# Designing a minibinder against an archaeal molybdopterin synthase sulfur carrier subunit

A strand phenylalanine, touched by two binder helices at once, marks this site on the archaeal molybdopterin synthase sulfur carrier subunit. All structures and binding effects described here are computed, not measured.

Target sequence: MKITVKFFSEHRKVIGKEKIEMNISRDTKISDVLNILTEEYPELDKLRRSTLVSLNHEYTEMNKILKENDELAFFPPVGGG

Starting 70-residue minibinder: SEREAFSIWVEFLLKGQERGLSDEGFYRLSRLYLAINAILAPEEEAGRPPSLSSEEIRRLFQRELDEIFQ

In silico complex, binder last:
């Protein structure tokens, strides 16, 4: 199944693109996508702990299972709490 | 709500990206999100009604986006 992944700021710089399309299997979680990308782009490992994610423009959890045509966006942290 | 403010922020980040949002533009929108969240989060934690409506939040983001690309 196909999903779209969008990147901003530091994530965009590491990936070299604003967006990609990925083919994933059923039962793939958002965290699995980040793991796959980190294998290809190891510099993402420095960003993982603090990476924010949205699913279809909304807040979500990393353990959420993805569906066909879902849109993810990954962001760096935007401030301290 | 905080989740609503988050969703509006993401919406405007994506709108900006379509127009070629710079890293500076990203941080301007993100600083605005942080300012809005600083108002909303204590209210939500205390169980108080939000002092900013969705419409007001969208207007703030739209103004910022317009300034980024003017």
């Amino acid at each position: 199944m196909k999903i779209t992944v969008k990147f901003f700021s530091e994530h965009r710089k590491v990936i070299g693109k604003e967006k990609i399309e990925m083919n994933i299997s059923r039962d793939t979680k958002i965290s699995d996508v980040l793991n796959i990308l980190t294998e290809e782009y190891p510099e993402l490992d420095k960003l993982r702990r603090s990476t924010l994610v949205s699913l279809n423009h909304e807040y979500t959890e990393m353990n959420k299972i993805l569906k066909e045509n879902d849109e993810l966006a990954f962001f760096p942290p935007v401030g301290g709490g | 709500s905080e989740r609503e403010a988050f969703s509006i922020w993401v919406e405007f980040l994506l709108k900006g990206q379509e127009r070629g949002l710079s890293d500076e533009g990203f941080y301007r929108l993100s600083r605005l999100y942080l300012a809005i969240n600083a108002i909303l989060a204590p209210e939500e934690e205390a169980g108080r009604p939000p002092s900013l409506s969705s419409e007001e939040i969208r207007r703030l983001f739209q103004r910022e986006l317009d300034e980024i690309f003017q």

That phenylalanine is target F8, which forms a nonpolar surface with F75, P76 and V78. Binder helix 1 runs from target Y59 past H57 to F8, while helix 2 runs from target R12 and K13 to V78. Each mutant is made from, and compared with, the best design so far, called the reference. Replacements always refer to the binder.

## The surface around target F8, F75 and V78

W9F+V10M+Q17N ranks far worse than the starting design. No reliable complex emerges, so only the old contacts offer clues. Binder W9 rests on target V78, and binder V10 sits against target S54, H57 and F75. Binder Q17 hydrogen-bonds to the backbone of target F7, which the shorter asparagine may fail to reach.

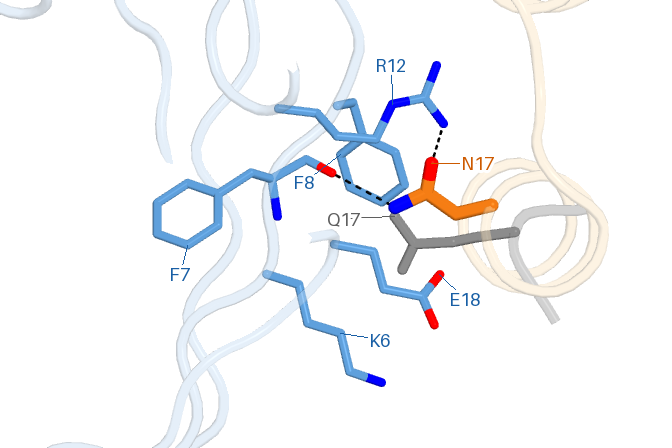
Q17N beside target F7, F8 and E18, with the old side chain gray, the new one orange and target residues blue. The close-ups each come from a single predicted structure, whose polar contacts are dashed; the text counts only contacts that most of the models share.

L13A+L34Q is predicted to improve binding and becomes the reference. Binder A13 still touches target F8 despite its smaller size. Binder Q34 keeps the leucine's contact with target V78 and adds a hydrogen bond to the G79 backbone. Either that bond or reduced crowding at F8 could outweigh the contacts lost between binder F6 and target E58, and binder S30 and target V78.

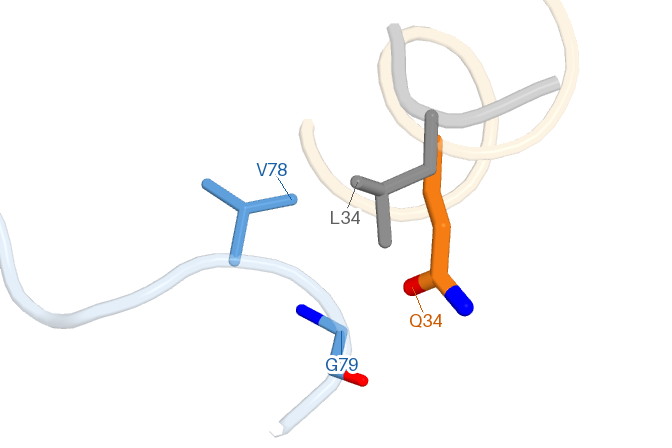
L34Q beside target V78 and G79.

With R3S+W9I+Q34Y, predicted affinity decreases sharply, and the binder's placement becomes uncertain. In the reference, binder W9 spans target L52, F75 and V78, probably too broad a patch for isoleucine. Serine may also fall short of target Y59, where binder R3 lies, and tyrosine removes the amide that bonds to target G79.

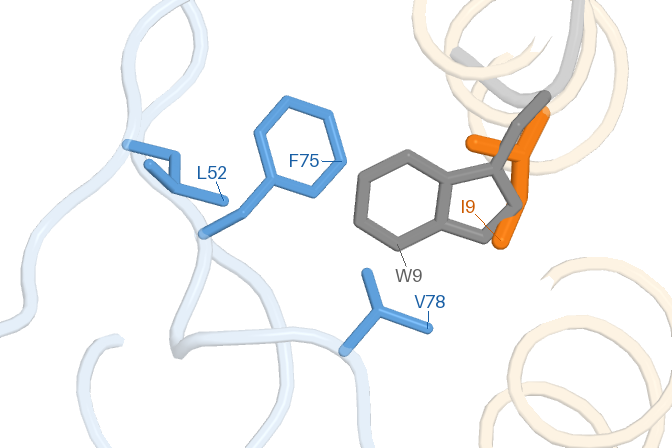
W9I with target L52, F75 and V78.

F6Y+E11L+A13H is predicted to impair binding severely, leaving no dependable bound structure. Binder F6 lies against target L52 and Y59, where an added hydroxyl might be buried without a partner. Histidine needs more room beside target F8 than alanine does. Binder E11 only grazes target H57, so its replacement has little contact to lose.

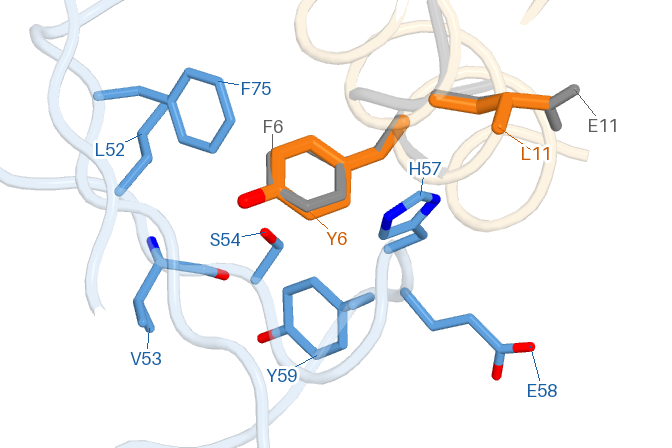
F6Y+E11L laid onto the earlier design's pose, near target L52, H57 and Y59.

The mutant F6Y+W9E+Y33M ranks far worse and cannot be docked with confidence. Glutamate brings a charge to the nonpolar target patch under binder W9, a likely penalty because carboxylates are costly to strip of water. The hydroxyl at binder position 6 recurs, and the binder's Y33 ring is removed from target V78, so the blame cannot be divided.

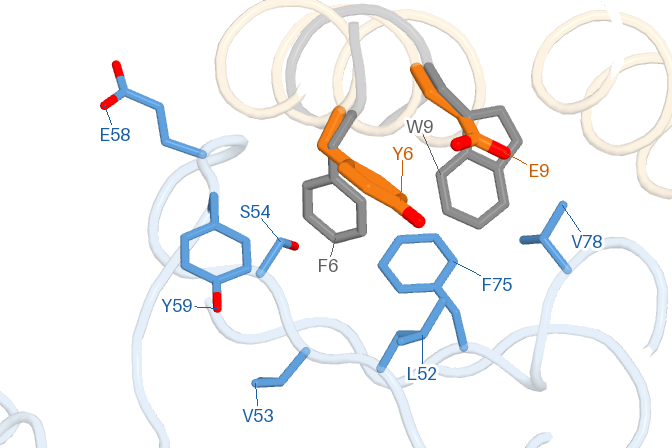
F6Y+W9E overlaid on the earlier design's pose, with target L52, Y59, F75 and V78.

For W9R+A13L+E24A, predicted affinity decreases steeply, and no clear binding mode remains. Arginine is long, but its charged tip seems a poor substitute for an indole against target L52, F75 and V78. Leucine restores bulk beside target F8, while binder E24 has no lasting target contact to give up.

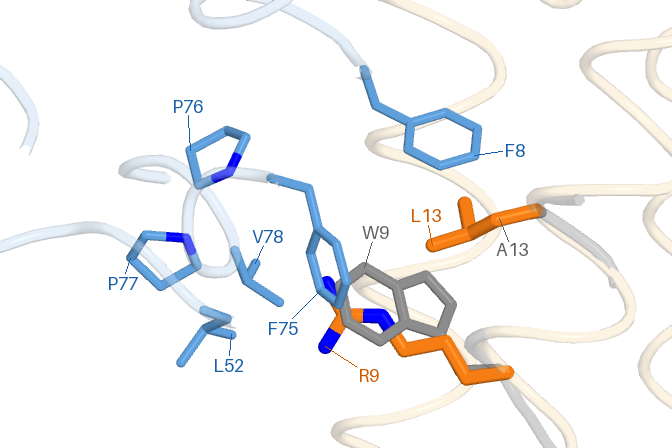
W9R+A13L among target F8, L52, F75 and V78.

## The polar borders at target H57 and S9

V10A+Y27E ranks better, and both replacements are carried forward. Binder A10 keeps the valine's contact with target F75 but withdraws from S54 and H57. Meanwhile binder F6 reaches target V53 and S54, and binder L14 reaches target A73, as though the smaller residue lets helix 1 settle differently. The gain comes although binder W9 leaves target L52 and binder Y27's hydrogen bond to target S9 disappears.

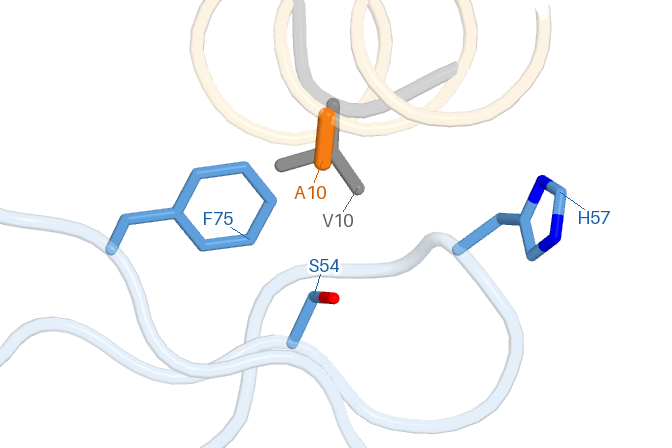
V10A facing target S54, H57 and F75.

E24A+E27Y leaves predicted affinity about the same, so the reference stands. The restored tyrosine again hydrogen-bonds to target S9, and neither residue at binder position 24 holds a target contact. That bond appears to be worth little, perhaps because water serves as well, which indirectly points to V10A as the source of the previous gain.

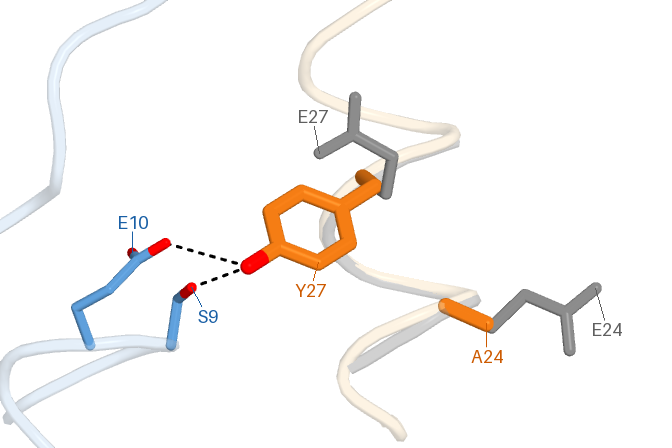
E27Y+E24A with target S9 and E10.

A10V+L14Y is predicted to impair binding. Binder V10 regains target S54 and H57, and binder Y14 keeps the leucine's partners while adding a hydrogen bond to target E71. Target K6 gains a hydrogen bond to binder Q17 but loses its salt bridge to binder E18. That exchange, or extra bulk under helix 1, may cost more than the new contacts return.

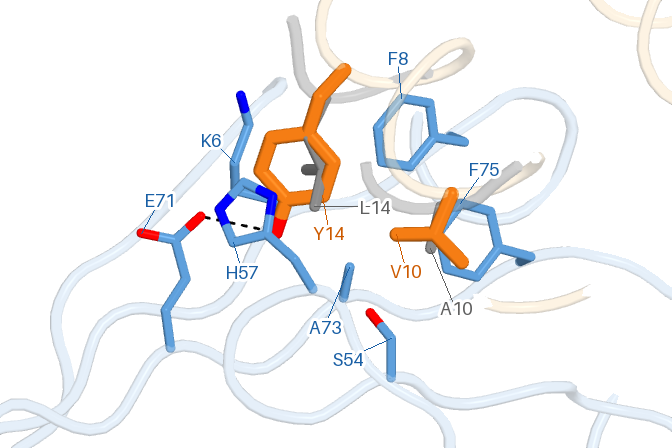
L14Y+A10V among target K6, F8, H57, E71 and F75.

## The edge at target V78

With Y33V+N37L+E67R, predicted affinity increases, making this mutant the reference. Binder V33 touches target V78 as the tyrosine does, and binder positions 37 and 67 have no persistent target contact before or after. Binder F6 shifts from target V53 and S54 to V78, and binder W9 recovers target L52. This repacking may help, but the contacts do not clearly explain the gain.

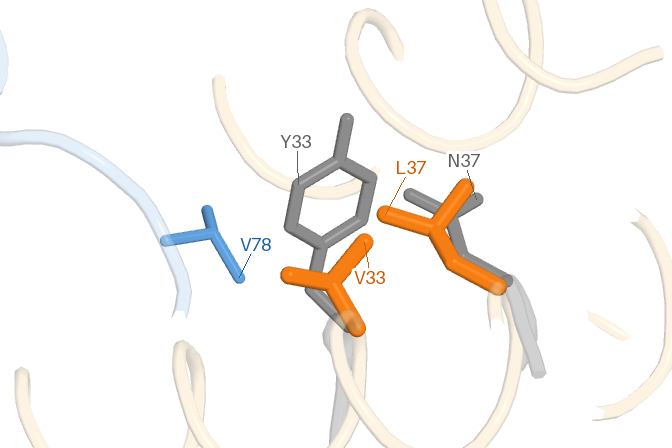
Y33V+N37L shown with target V78.

## Target F8 and the flanks at K13 and Y59

R3L+E18Y+F26V ranks far worse, without a trustworthy model of the complex. Binder F26 fits among target F8, S9, F75 and P76, a space valine probably cannot fill. Leucine also cannot reproduce the salt bridge from binder R3 to target E61, and replacing binder E18 removes a negative charge that lies loosely against target K6.

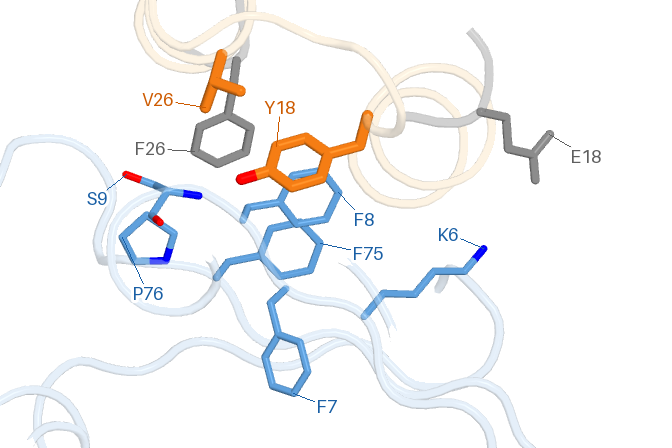
E18Y+F26V laid onto the earlier design's pose, near target K6, F8, F75 and P76.

S7K+Q17F brings a large decrease in predicted affinity, and the binder finds no settled position. Both original side chains hydrogen-bond to the target backbone, binder S7 at target Y59 and binder Q17 at target F7. Phenylalanine's side chain cannot make such a bond, and lysine is probably too long for the serine's place.

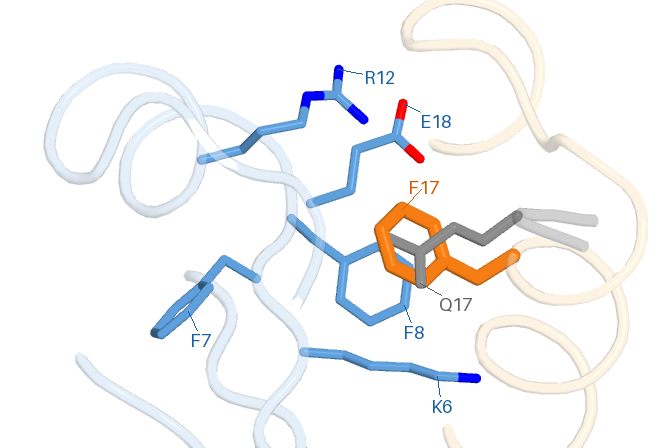
Q17F beside target F7, F8 and E18.

R3K+F26G+Q34M is predicted to impair binding greatly, with the bound arrangement left unresolved. Glycine removes the whole ring from between target F8, S9, F75 and P76, and it tends to destabilize helices. This seems more drastic than keeping a positive charge near target E61 or placing methionine by target V78, though the effects are not separated.

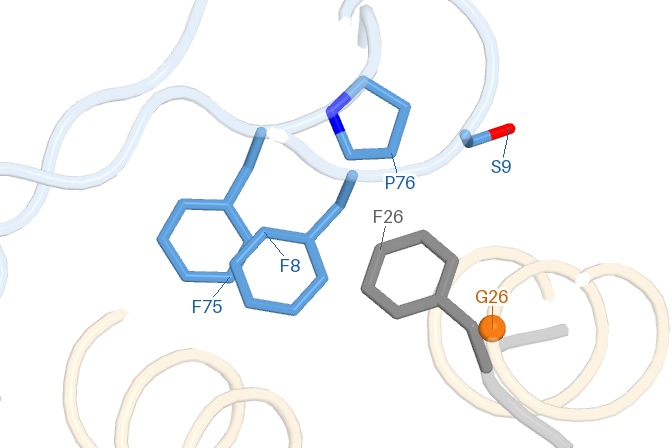
F26G with target F8, S9, F75 and P76.

E11D+A13S+D23F is predicted to improve binding and takes over as the reference. Binder D11 hydrogen-bonds to target H57, which the longer glutamate only brushes. Binder S13 stays small while touching target F75 as well as F8. Binder F23 trades the aspartate's salt bridges with target R12 and K13 for packing against S9 and K13. Exposed salt bridges often contribute little, so the trade may be favorable, but any of these replacements could carry the gain.

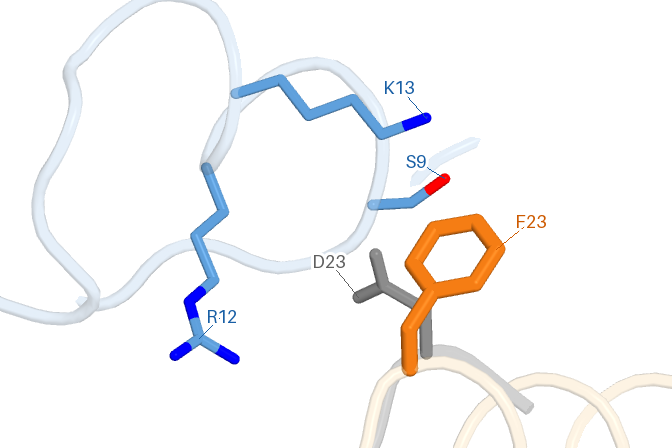
D23F beside target S9, R12 and K13.

D11E+S13L+F23D ranks far worse. The salt bridges to target R12 and K13 return, and the hydrogen bond to H57 goes. Binder L13 still touches target F8 and F75, but binder R3, F6 and F26 lose their packing against target Y59, L52 and F75, respectively. This mutant differs from the previous reference only by leucine in place of alanine at position 13, and the fall exceeds the preceding gain, suggesting that leucine wedges the surfaces apart.

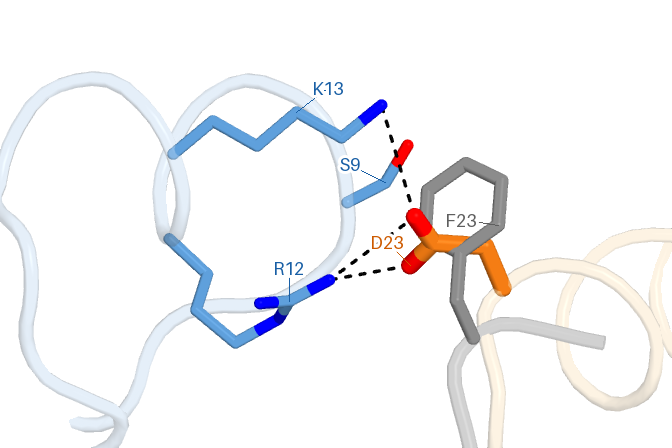
F23D beside target S9, R12 and K13.

## The aromatic contacts around target F75

With R3I+F26L, predicted affinity decreases markedly, and no convincing complex forms. Leucine is nonpolar, but it lacks the flat ring that binder F26 presents to target F8 and F75, so shape may matter here. Isoleucine also forfeits the salt bridge to target E61, an alternative explanation.

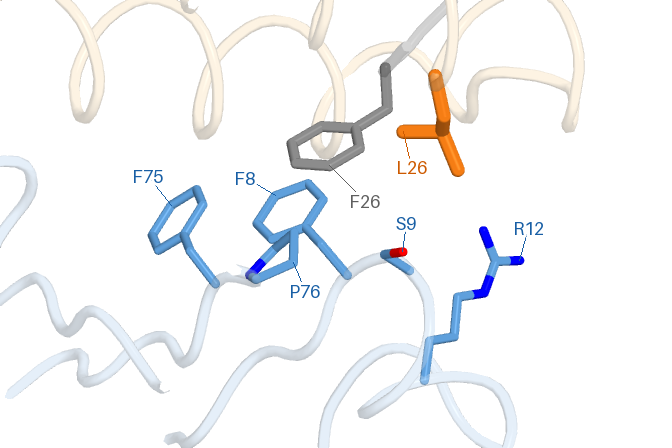
F26L overlaid on the earlier design's pose, with target F8, S9, F75 and P76.

W9F+S13L+S53T ranks far worse, with too uncertain a structure to read new contacts from. Phenylalanine offers target L52, F75 and V78 less surface than tryptophan, and leucine may again crowd target F8. Binder S53, in a loop without stable target contacts, is a less likely cause.

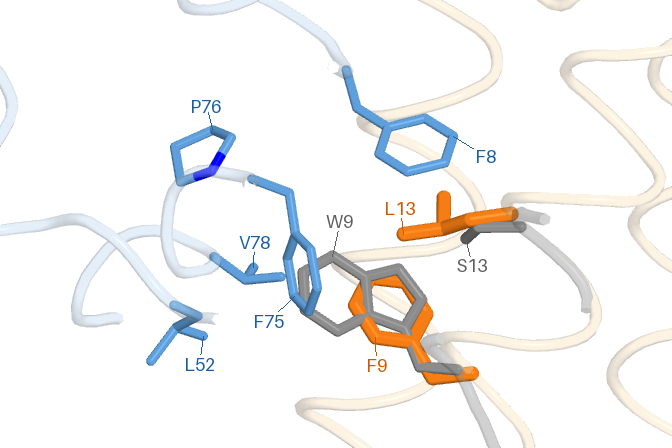
W9F+S13L among target F8, L52, F75 and V78.

## The whole interface

The best design is the reference established by E11D+A13S+D23F. It carries V10A+E11D+L13S+D23F+Y27E+Y33V+L34Q+N37L+E67R relative to the start, ranks far better than that design, and has a confidently predicted interface.

Final sequence: SEREAFSIWADFSLKGQERGLSFEGFERLSRLVQAILAILAPEEEAGRPPSLSSEEIRRLFQRELDRIFQ

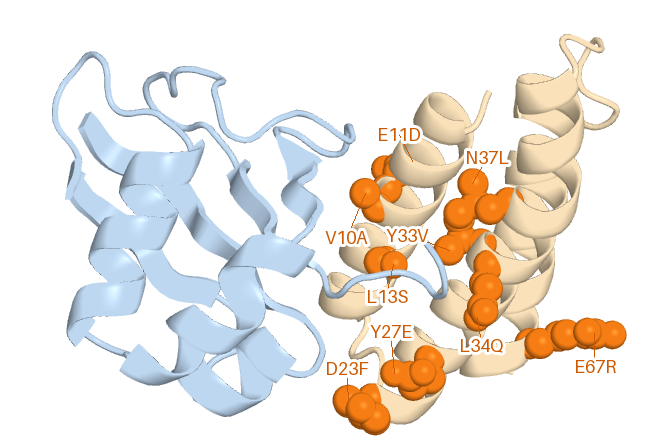
The final complex, with the target pale blue, the binder pale orange and side chains that differ from the start as orange spheres.

The predictions favor large aromatic side chains on the target's nonpolar surface: binder F6 against target L52, Y59 and V78, binder W9 across target L52, F75 and V78, and binder F26 among target F8, F75 and P76. Around them, binder S7 and Q17 hydrogen-bond to the target backbone, and binder R3 pairs with target E61. Every mutant that replaces one of these binder residues ranks far worse, although each also carries other replacements.

Between the aromatics, the predictions favor small binder residues, alanine at 10 and alanine or serine at 13, with leucine retained at 14. At the borders, binder D11, F23, V33 and Q34 all arrive in better-ranked mutants, though none is tested alone.

The replacements to avoid appear to be those that shrink or charge the aromatic core, add bulk at binder positions 10 and 13, or remove the side chains that bond to the target backbone. An extra polar contact is not enough by itself: mutants that add hydrogen bonds to target S9 or E71 show no predicted gain.